The target is the ribosomal silencing factor RsfS from Planctomycetota.

Target sequence: MAKTKNTAHSTTAPGCKNAAQSPSAVGADSQALAVRFAKLAQERNAEDILVLDLRGVSPITNFFVIGTGTSSRQIAALADELQSLGKELDNKVWKSAGLGVGDWVVLDFVDVVVHLFNQDLRKHYDLELIWGEAPRIDWNG

Starting binder sequence: MKKLFKALKKLIKAAEKDDENVEEVFEFFLYNGNGGDDDGKSSKLSKMMSIMASWTRSRFEYYREKGEKVSKEVIKSFLKLYAAILSPAQ

Modelled complex:
Amino acid sequence: MAKTKNTAHSTTAPGCKNAAQSPSAVGADSQALAVRFAKLAQERNAEDILVLDLRGVSPITNFFVIGTGTSSRQIAALADELQSLGKELDNKVWKSAGLGVGDWVVLDFVDVVVHLFNQDLRKHYDLELIWGEAPRIDWNG
Amino acid sequence: MKKLFKALKKLIKAAEKDDENVEEVFEFFLYNGNGGDDDGKSSKLSKMMSIMASWTRSRFEYYREKGEKVSKEVIKSFLKLYAAILSPAQ
């Protein structure tokens, strides 16, 4: 029942320019966060889990974590657990979208954005195709 | 919803041509257009647009809270995400 008391709202603003070509500590930290989220999704039996590296590809975030749930209940439970994990790691979610609907949930942790789809929407929304040139992170290692 | 899709398609084309007004028009679309207001129980597409718009507004709020101007590259990235929703699934 511990309340996190860390208020370090580290503002790693999404890179809007190319000047930050050098690897940053923020990029390494956000990769570790994305990997933790992918592993939790796997533990909760989400399917087709991907981690896309958007650094140098798009300034909106460092990583996408994408997973498919088999039911709206599974998606909602996983979303709650991901938010709790983020808080535990001092990376509290900024905002979420789609909670309570169960078809597509977005959890925006700023430097990592999690997308949970049901099977139908995962097939129809080619999120990974939009940035097909983005490297895939080997998160299961 | 047809007029919303037409306006968004024009925005996507303007962003591809690097039009100097794209930032202003996108913000107007996002905050003054019906860019994702839920009409209730409509189509799958309407739900996706509502979720997309909610997320985009939240990100613009984040940038505003940090005192950051939203760049054209950020807007282009969100427009790609909107464009993927507009693509016919079948």
């Amino acid at each position: 029942m511990a309340k996190t008391k860390n208020t370090a709202h580290s503002t790693t603003a999404p890179g809007c320019k190319n000047a930050a070509q050098s690897p940053s500590a923020v990029g390494a930290d956000s990769q570790a966060l994305a990997v933790r989220f992918a592993k939790l999704a796997q533990e909760r039996n989400a399917e087709d889990i991907l981690v896309l590296d958007l650094r140098g590809v798009s300034p909106i975030t460092n990583f996408f974590v994408i997973g498919t749930g088999t039911s709206s209940r599974q998606i909602a439970a996983l979303a709650d657990e991901l938010q709790s994990l983020g808080k535990e790691l001092d990376n509290k979610v900024w905002k979420s979208a789609g909670l309570g609907v169960g078809d597509w949930v977005v959890l925006d942790f700023v430097d990592v954005v999690v997308h949970l789809f049901n099977q139908d929407l995962r097939k129809h929304y080619d999120l990974e195709l939009i940035w097909g040139e983005a490297p895939r992170i080997d998160w299961n290692g | 919803m047809k007029k919303l899709f037409k306006a968004l398609k024009k925005l996507i084309k303007a962003a591809e041509k690097d039009d100097e007004n794209v930032e202003e028009v996108f913000e107007f679309f996002l905050y003054n257009g019906n860019g994702g207001d839920d009409d209730g129980k409509s189509s799958k597409l309407s739900k996706m647009m509502s979720i997309m718009a909610s997320w985009t507004r939240s990100r613009f709020e984040y940038y505003r809270e940090k005192g950051e101007k939203v760049s054209k590259e950020v807007i282009k990235s969100f427009l790609k995400l909107y464009a993927a929703i507009l693509s016919p699934a079948q």

Every structure and outcome here is a computed prediction, and no binding has been measured.

## Step 1

Binder mutations R59H and K80D are predicted to destabilize the complex greatly. R59, in helix 3, forms a salt bridge with target D108 and hydrogen bonds to the backbone of target I60 and V110. The shorter, mostly uncharged histidine hydrogen-bonds to I60 and D108 but loses the salt bridge and V110. In helix 4, D80 gives up the lysine's contacts with target I130 and W131. Either loss could matter, and the starting sequence remains the working design.

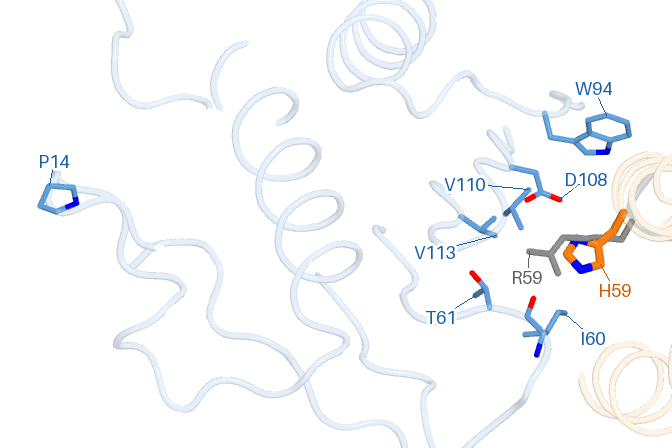
R59H near target I60, D108 and V110, with the old side chain gray, the new one orange and target residues blue. Dashes in these pictures mark polar contacts in a single prediction; only those that persist from model to model count as bonds in the text.

## Step 2

K44E with S77D is predicted to be neutral. Position 44 in helix 3 loses its salt bridge to target D120 and brings a like charge near target D103, but still rests against target L121. In helix 4, D77 preserves the serine's hydrogen bond to target S58 and its contacts with target I60 and W131. The salt bridge appears dispensable, though neither mutation is kept.

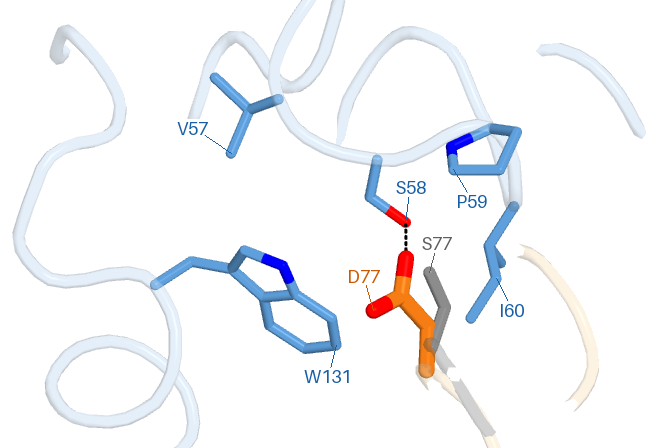
S77D beside target S58, I60 and W131.

## Step 3

Combining I51L, M52K, E68Q and A84M gives what is expected to be a much weaker binder. No reliable binding pose emerges, so only the old contacts offer clues. Binder I51 and M52 both lie against target W104, and A84 against target Y125 and I130, while loop residue E68 has no lasting contact. Added charge at 52 or bulk at 84 might disturb this aromatic surface. The set is dropped.

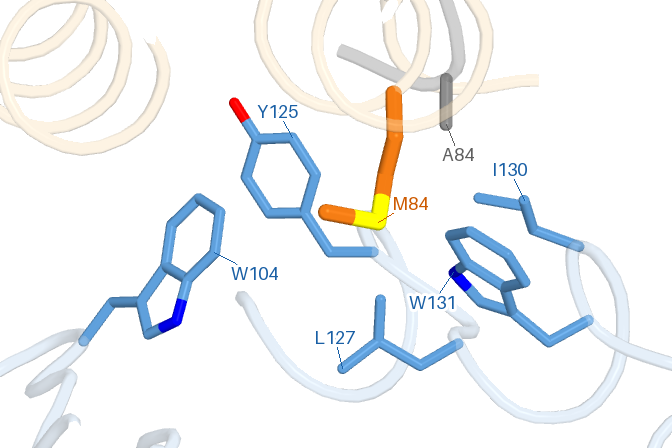
A84M with target Y125, L127, I130 and W131.

## Step 4

I51R, Y62F, E68Q and L81M together have no clear predicted effect. R51 retains the isoleucine's contacts with target A97, G98 and W104, adding a hydrogen bond to the W104 backbone and a salt bridge to target D103. Binder K47 loses its own bridge to D103, so this may be just an exchange. F62 meets target W94 and V110 without the tyrosine hydroxyl, M81 additionally reaches target F64, and Q68 stays off the interface. The working design is unchanged.

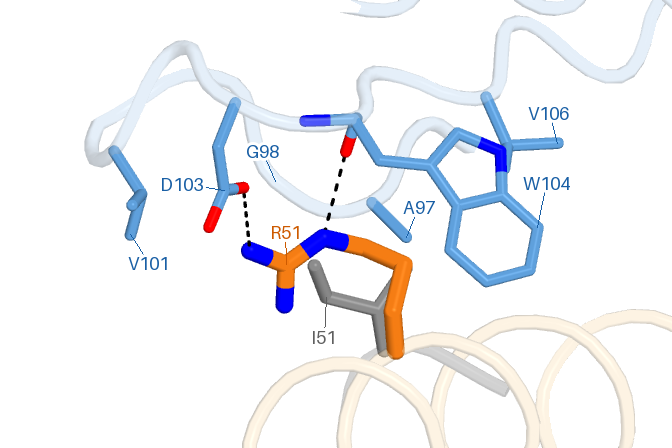
I51R among target A97, G98, D103 and W104.

## Step 5

The pair I51W and K66Q is predicted to be strongly deleterious and is discarded. W51 adds target V106 to the isoleucine's contacts, but binder W55 loses target F64, and binder K47 its salt bridge. Position 66 has no steady contact before or after, which casts suspicion on the tryptophan. Its rigid ring may displace helix 3 where a flexible arginine could adapt.

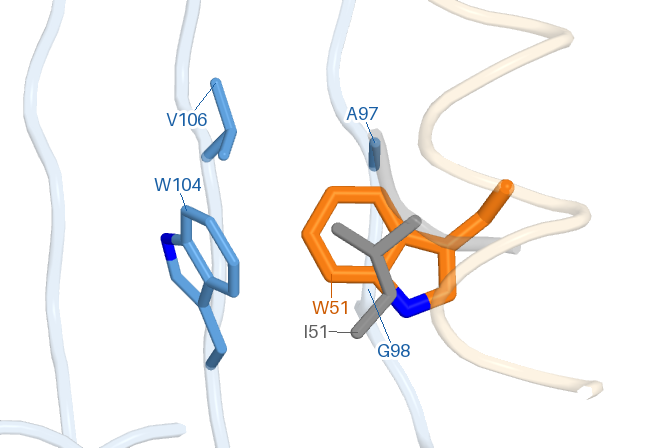
I51W against target A97, G98, W104 and V106.

## Step 6

A large destabilization of the complex is predicted for K44V, R59N, E65D and K66Y. The variant cannot be placed on the target with confidence and is set aside. Asparagine lacks the reach and charge that R59 uses at target D108, and aspartate shortens E65, which leans on target W94. With position 44 also altered beside target L121, the cause is not isolated.

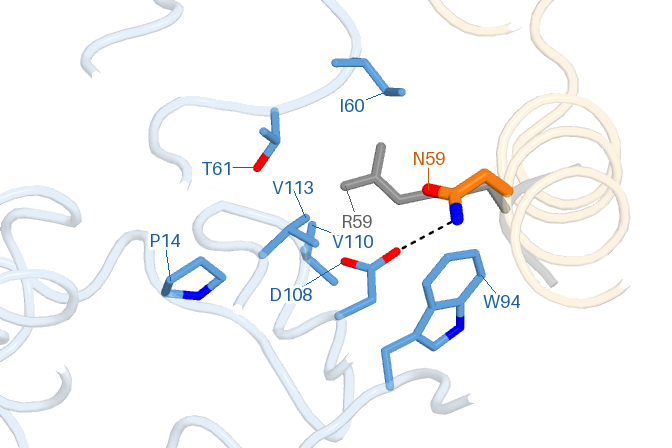
R59N near target I60, D108 and V110.

## Step 7

With R59M, Y62R, E68T and F78Y, the design is expected to be a weaker binder. Methionine has much of arginine's length but none of its hydrogen-bond donors, and M59 holds no steady target contact. R62 still touches target W94 and V110, and Y78 still touches target I60, while T68 remains uninvolved. An arginine at 62 does not appear to compensate for the one removed at 59. None of these is retained.

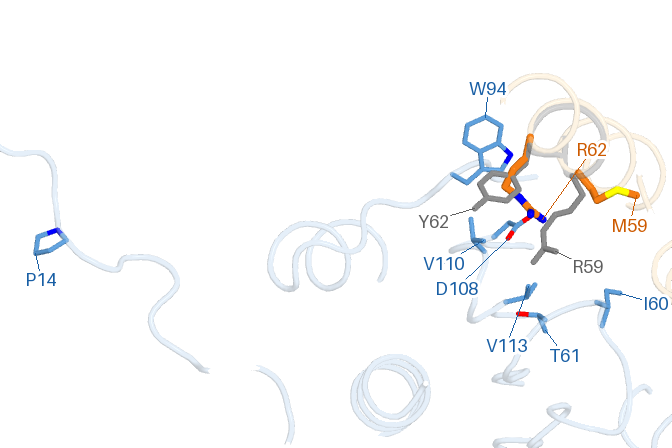
R59M and Y62R with target I60, W94, D108 and V110.

## Step 8

R59M, E61D, E65Q and A84M are predicted to destabilize the complex severely. M59 only grazes target D108, and positions 61 and 65 both let go of target W94. M84 adds target L127 to the alanine's contacts, but binder L81 loses its backbone hydrogen bond to target Y125. Losses along helix 3 plausibly outweigh anything the larger residue offers, and the working design stands.

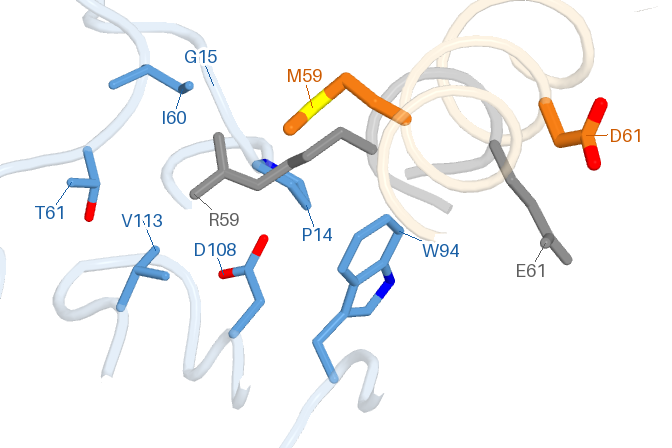
R59M and E61D near target I60, W94 and D108.

## Step 9

The prediction for M48R, R59Q, K66Y and E73K is strongly deleterious. No dependable pose is found. M48 normally sits among target W104, L121 and Y125, a hydrophobic patch likely to disfavor a charge. Q59 cannot form the arginine's salt bridge, and K73 reverses the charge beside target P59. The contributions cannot be separated, and the set is rejected.

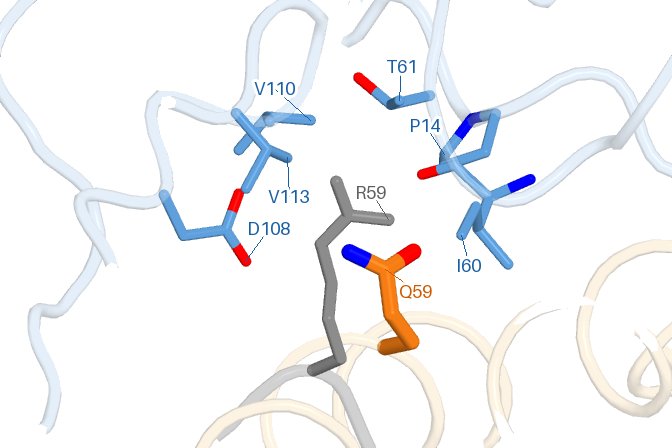
R59Q, laid onto the earlier design's pose, near target I60, D108 and V110.

## Step 10

F26L plus K47R is predicted to leave stability about the same. Position 26 in helix 2 has no steady target contact in either form. In helix 3, R47 maintains the lysine's salt bridge to target D103 and also leans against target V101. Either basic residue seems adequate here, and the pair is not adopted.

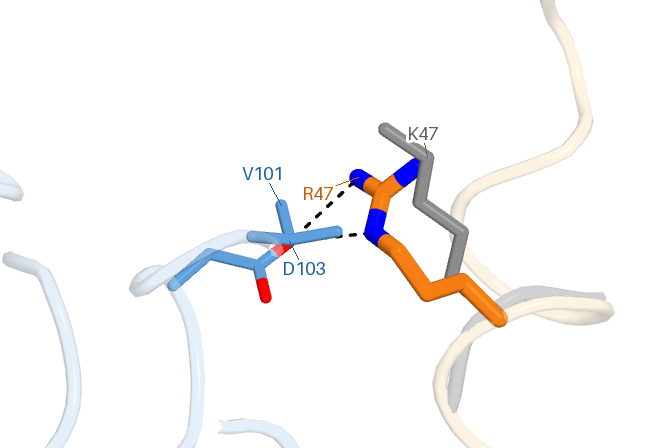
K47R beside target V101 and D103.

## Step 11

M52Q, E61V, E73R and I85V yield what is expected to be a far weaker binder. Its placement on the target is uncertain. M52 and I85 both cover target W104 in the working design, so making one polar and the other smaller may weaken that patch. The mutations at 61 and 73 also alter the partners of target W94 and P59, respectively. All are discarded.

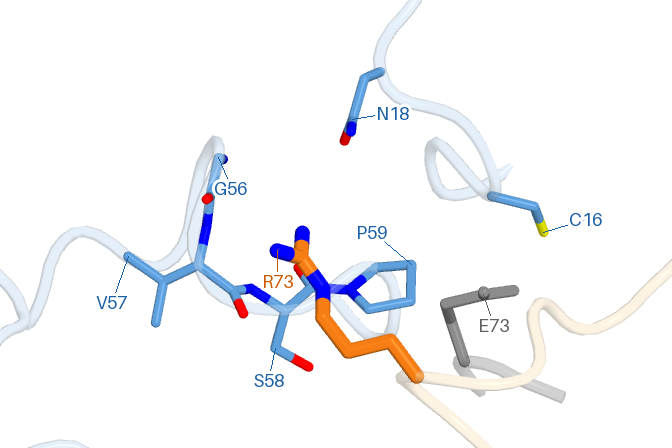
E73R, laid onto the earlier design's pose, near target V57, S58 and P59.

## Step 12

S58G and K66N are predicted to be neutral as a pair. Binder G58 loses the serine's contact with target K95 but keeps the backbone hydrogen bond to target W94, which needs no side chain. Binder S54 picks up a hydrogen bond to K95, perhaps compensating, and position 66 still has no steady partner. The working design stays as it is.

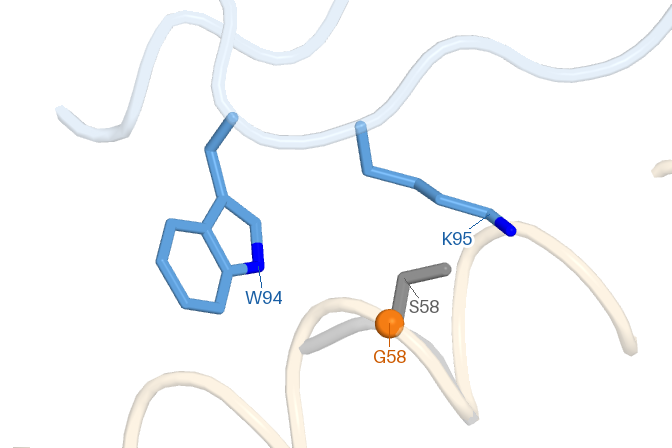
Binder S58G next to target W94 and K95.

## Step 13

For K44Q with E73F, essentially no change in stability is predicted. Q44 stays against target L121 without the bridge to target D120, agreeing with step 2 that this charge is optional. F73 touches target P59 as the glutamate does, and an aromatic ring beside proline brings no evident gain. Neither is carried forward.

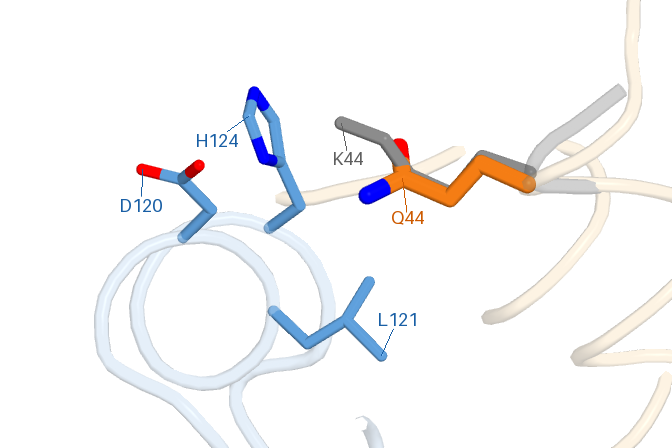
K44Q with target D120, L121 and H124.

## Step 14

Y31E, K47R, L81M and P88M together are predicted to stabilize the complex. M88 reaches target H124 and Y125, where the proline has no steady contact, extending the interface along helix 4. M81 adds target L127 while retaining target W131 and the backbone hydrogen bond to Y125. R47 keeps the bridge to target D103, and E31 in helix 2 is off the interface.

K47R and L81M each appeared in neutral variants, making M88 a plausible contributor, though nothing isolates it. All four mutations enter the working design.

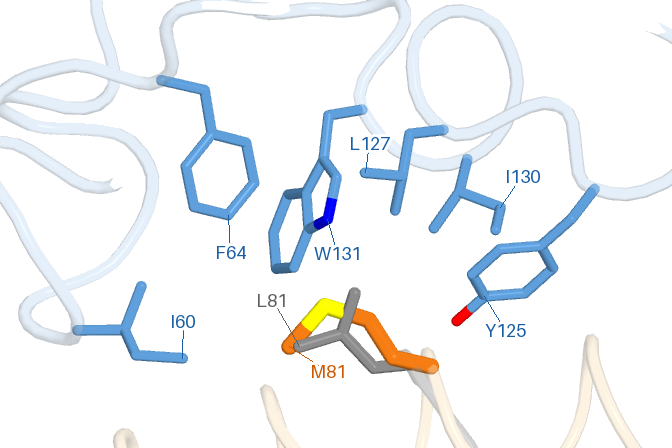
L81M among target F64, Y125, L127 and W131.

## Step 15

Adding V25Y and I51T is predicted to be beneficial, and both join the working design. T51, β-branched like isoleucine but smaller and more polar, keeps target A97 and W104 while losing target G98. Position 25 in helix 2 has no steady target contact either way. The contacts do not explain the gain, which could come from either mutation.

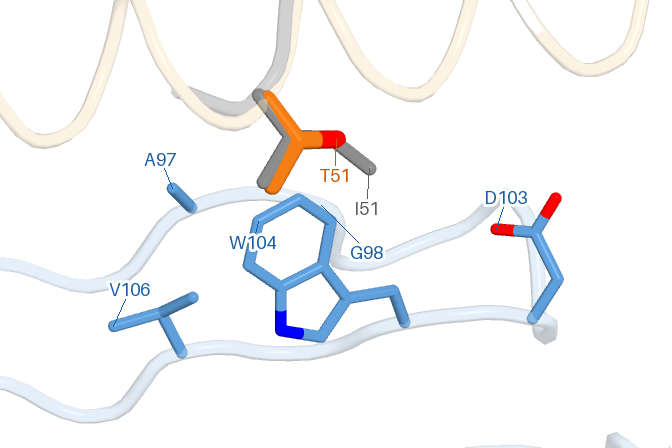
I51T beside target A97, G98 and W104.

## Step 16

Against the updated working design, S58G with V74T is predicted to be neutral. Binder G58 again keeps its backbone hydrogen bond to target W94 and loses target K95. In helix 4, T74 only brushes target P59 and I60, whereas valine rests against P59. These small side-chain contacts seem to contribute little, and the pair is left out.

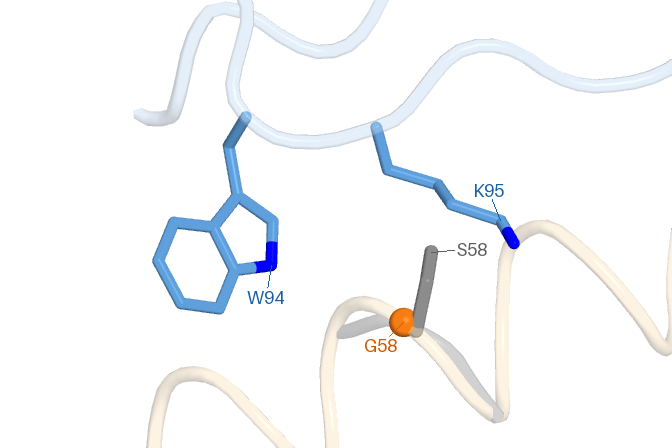
Binder S58G with target W94 and K95.

## Step 17

S54G and S58G give a binder expected to be neither stronger nor weaker. Binder S54 only skims target S96 and A97, so glycine removes little, and G58 preserves the backbone hydrogen bond to target W94. Glycine usually costs helix stability, but no net penalty shows here. The serines stay.

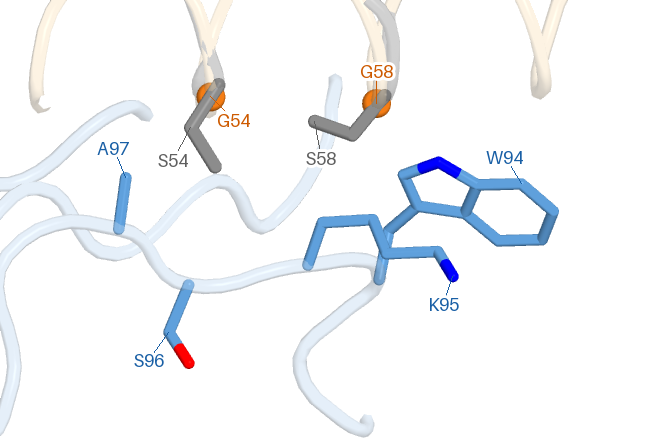
Binder S54G and S58G along target W94, K95, S96 and A97.

## The resulting design

The best design overall comes from step 15 and carries V25Y, Y31E, K47R, I51T, L81M and P88M. It is expected to be a stronger binder than the starting sequence, and its interface is modelled with confidence.

Final binder sequence: MKKLFKALKKLIKAAEKDDENVEEYFEFFLENGNGGDDDGKSSKLSRMMSTMASWTRSRFEYYREKGEKVSKEVIKSFLKMYAAILSMAQ

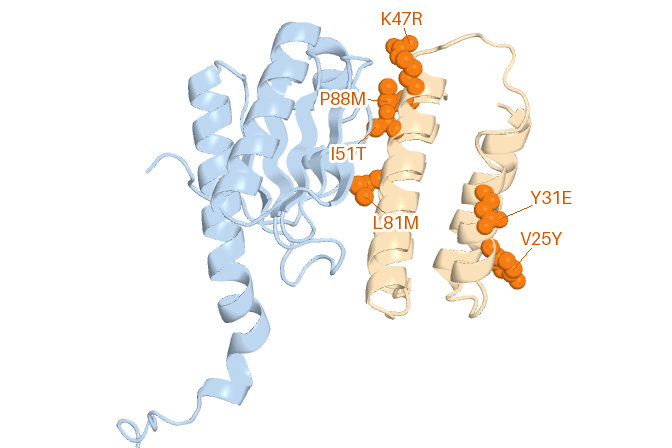
The whole final complex, with the target pale blue, the binder pale orange and side chains that differ from the start as orange spheres.

## What this target wants

The predictions favor an interface built on binder helices 3 and 4. Binder W55 sits among target I60, F64, V106, V113 and H115 and hydrogen-bonds to target D108. It looks central, although it is never mutated. Beside it, position 59 favors arginine, which pairs with D108 while donating hydrogen bonds to the target backbone. Every variant replacing it fares worse, though each carries other mutations too.

Hydrophobic side chains at binder 48, 52, 81, 85 and 88 suit the surface formed by target W104, L121, H124, Y125, L127 and W131. Binder E61, Y62 and E65 cover target W94, and a basic residue at binder 47 complements target D103. Position 51 accepts isoleucine, threonine or arginine, while binder 44, 54, 58 and 74 tolerate some change.

Besides losing R59, the predictions disfavor variants with tryptophan at 51, polar or charged residues at 48 or 52, methionine at 84, or a positive charge at 73. Each warning rests on combined mutations and is tentative.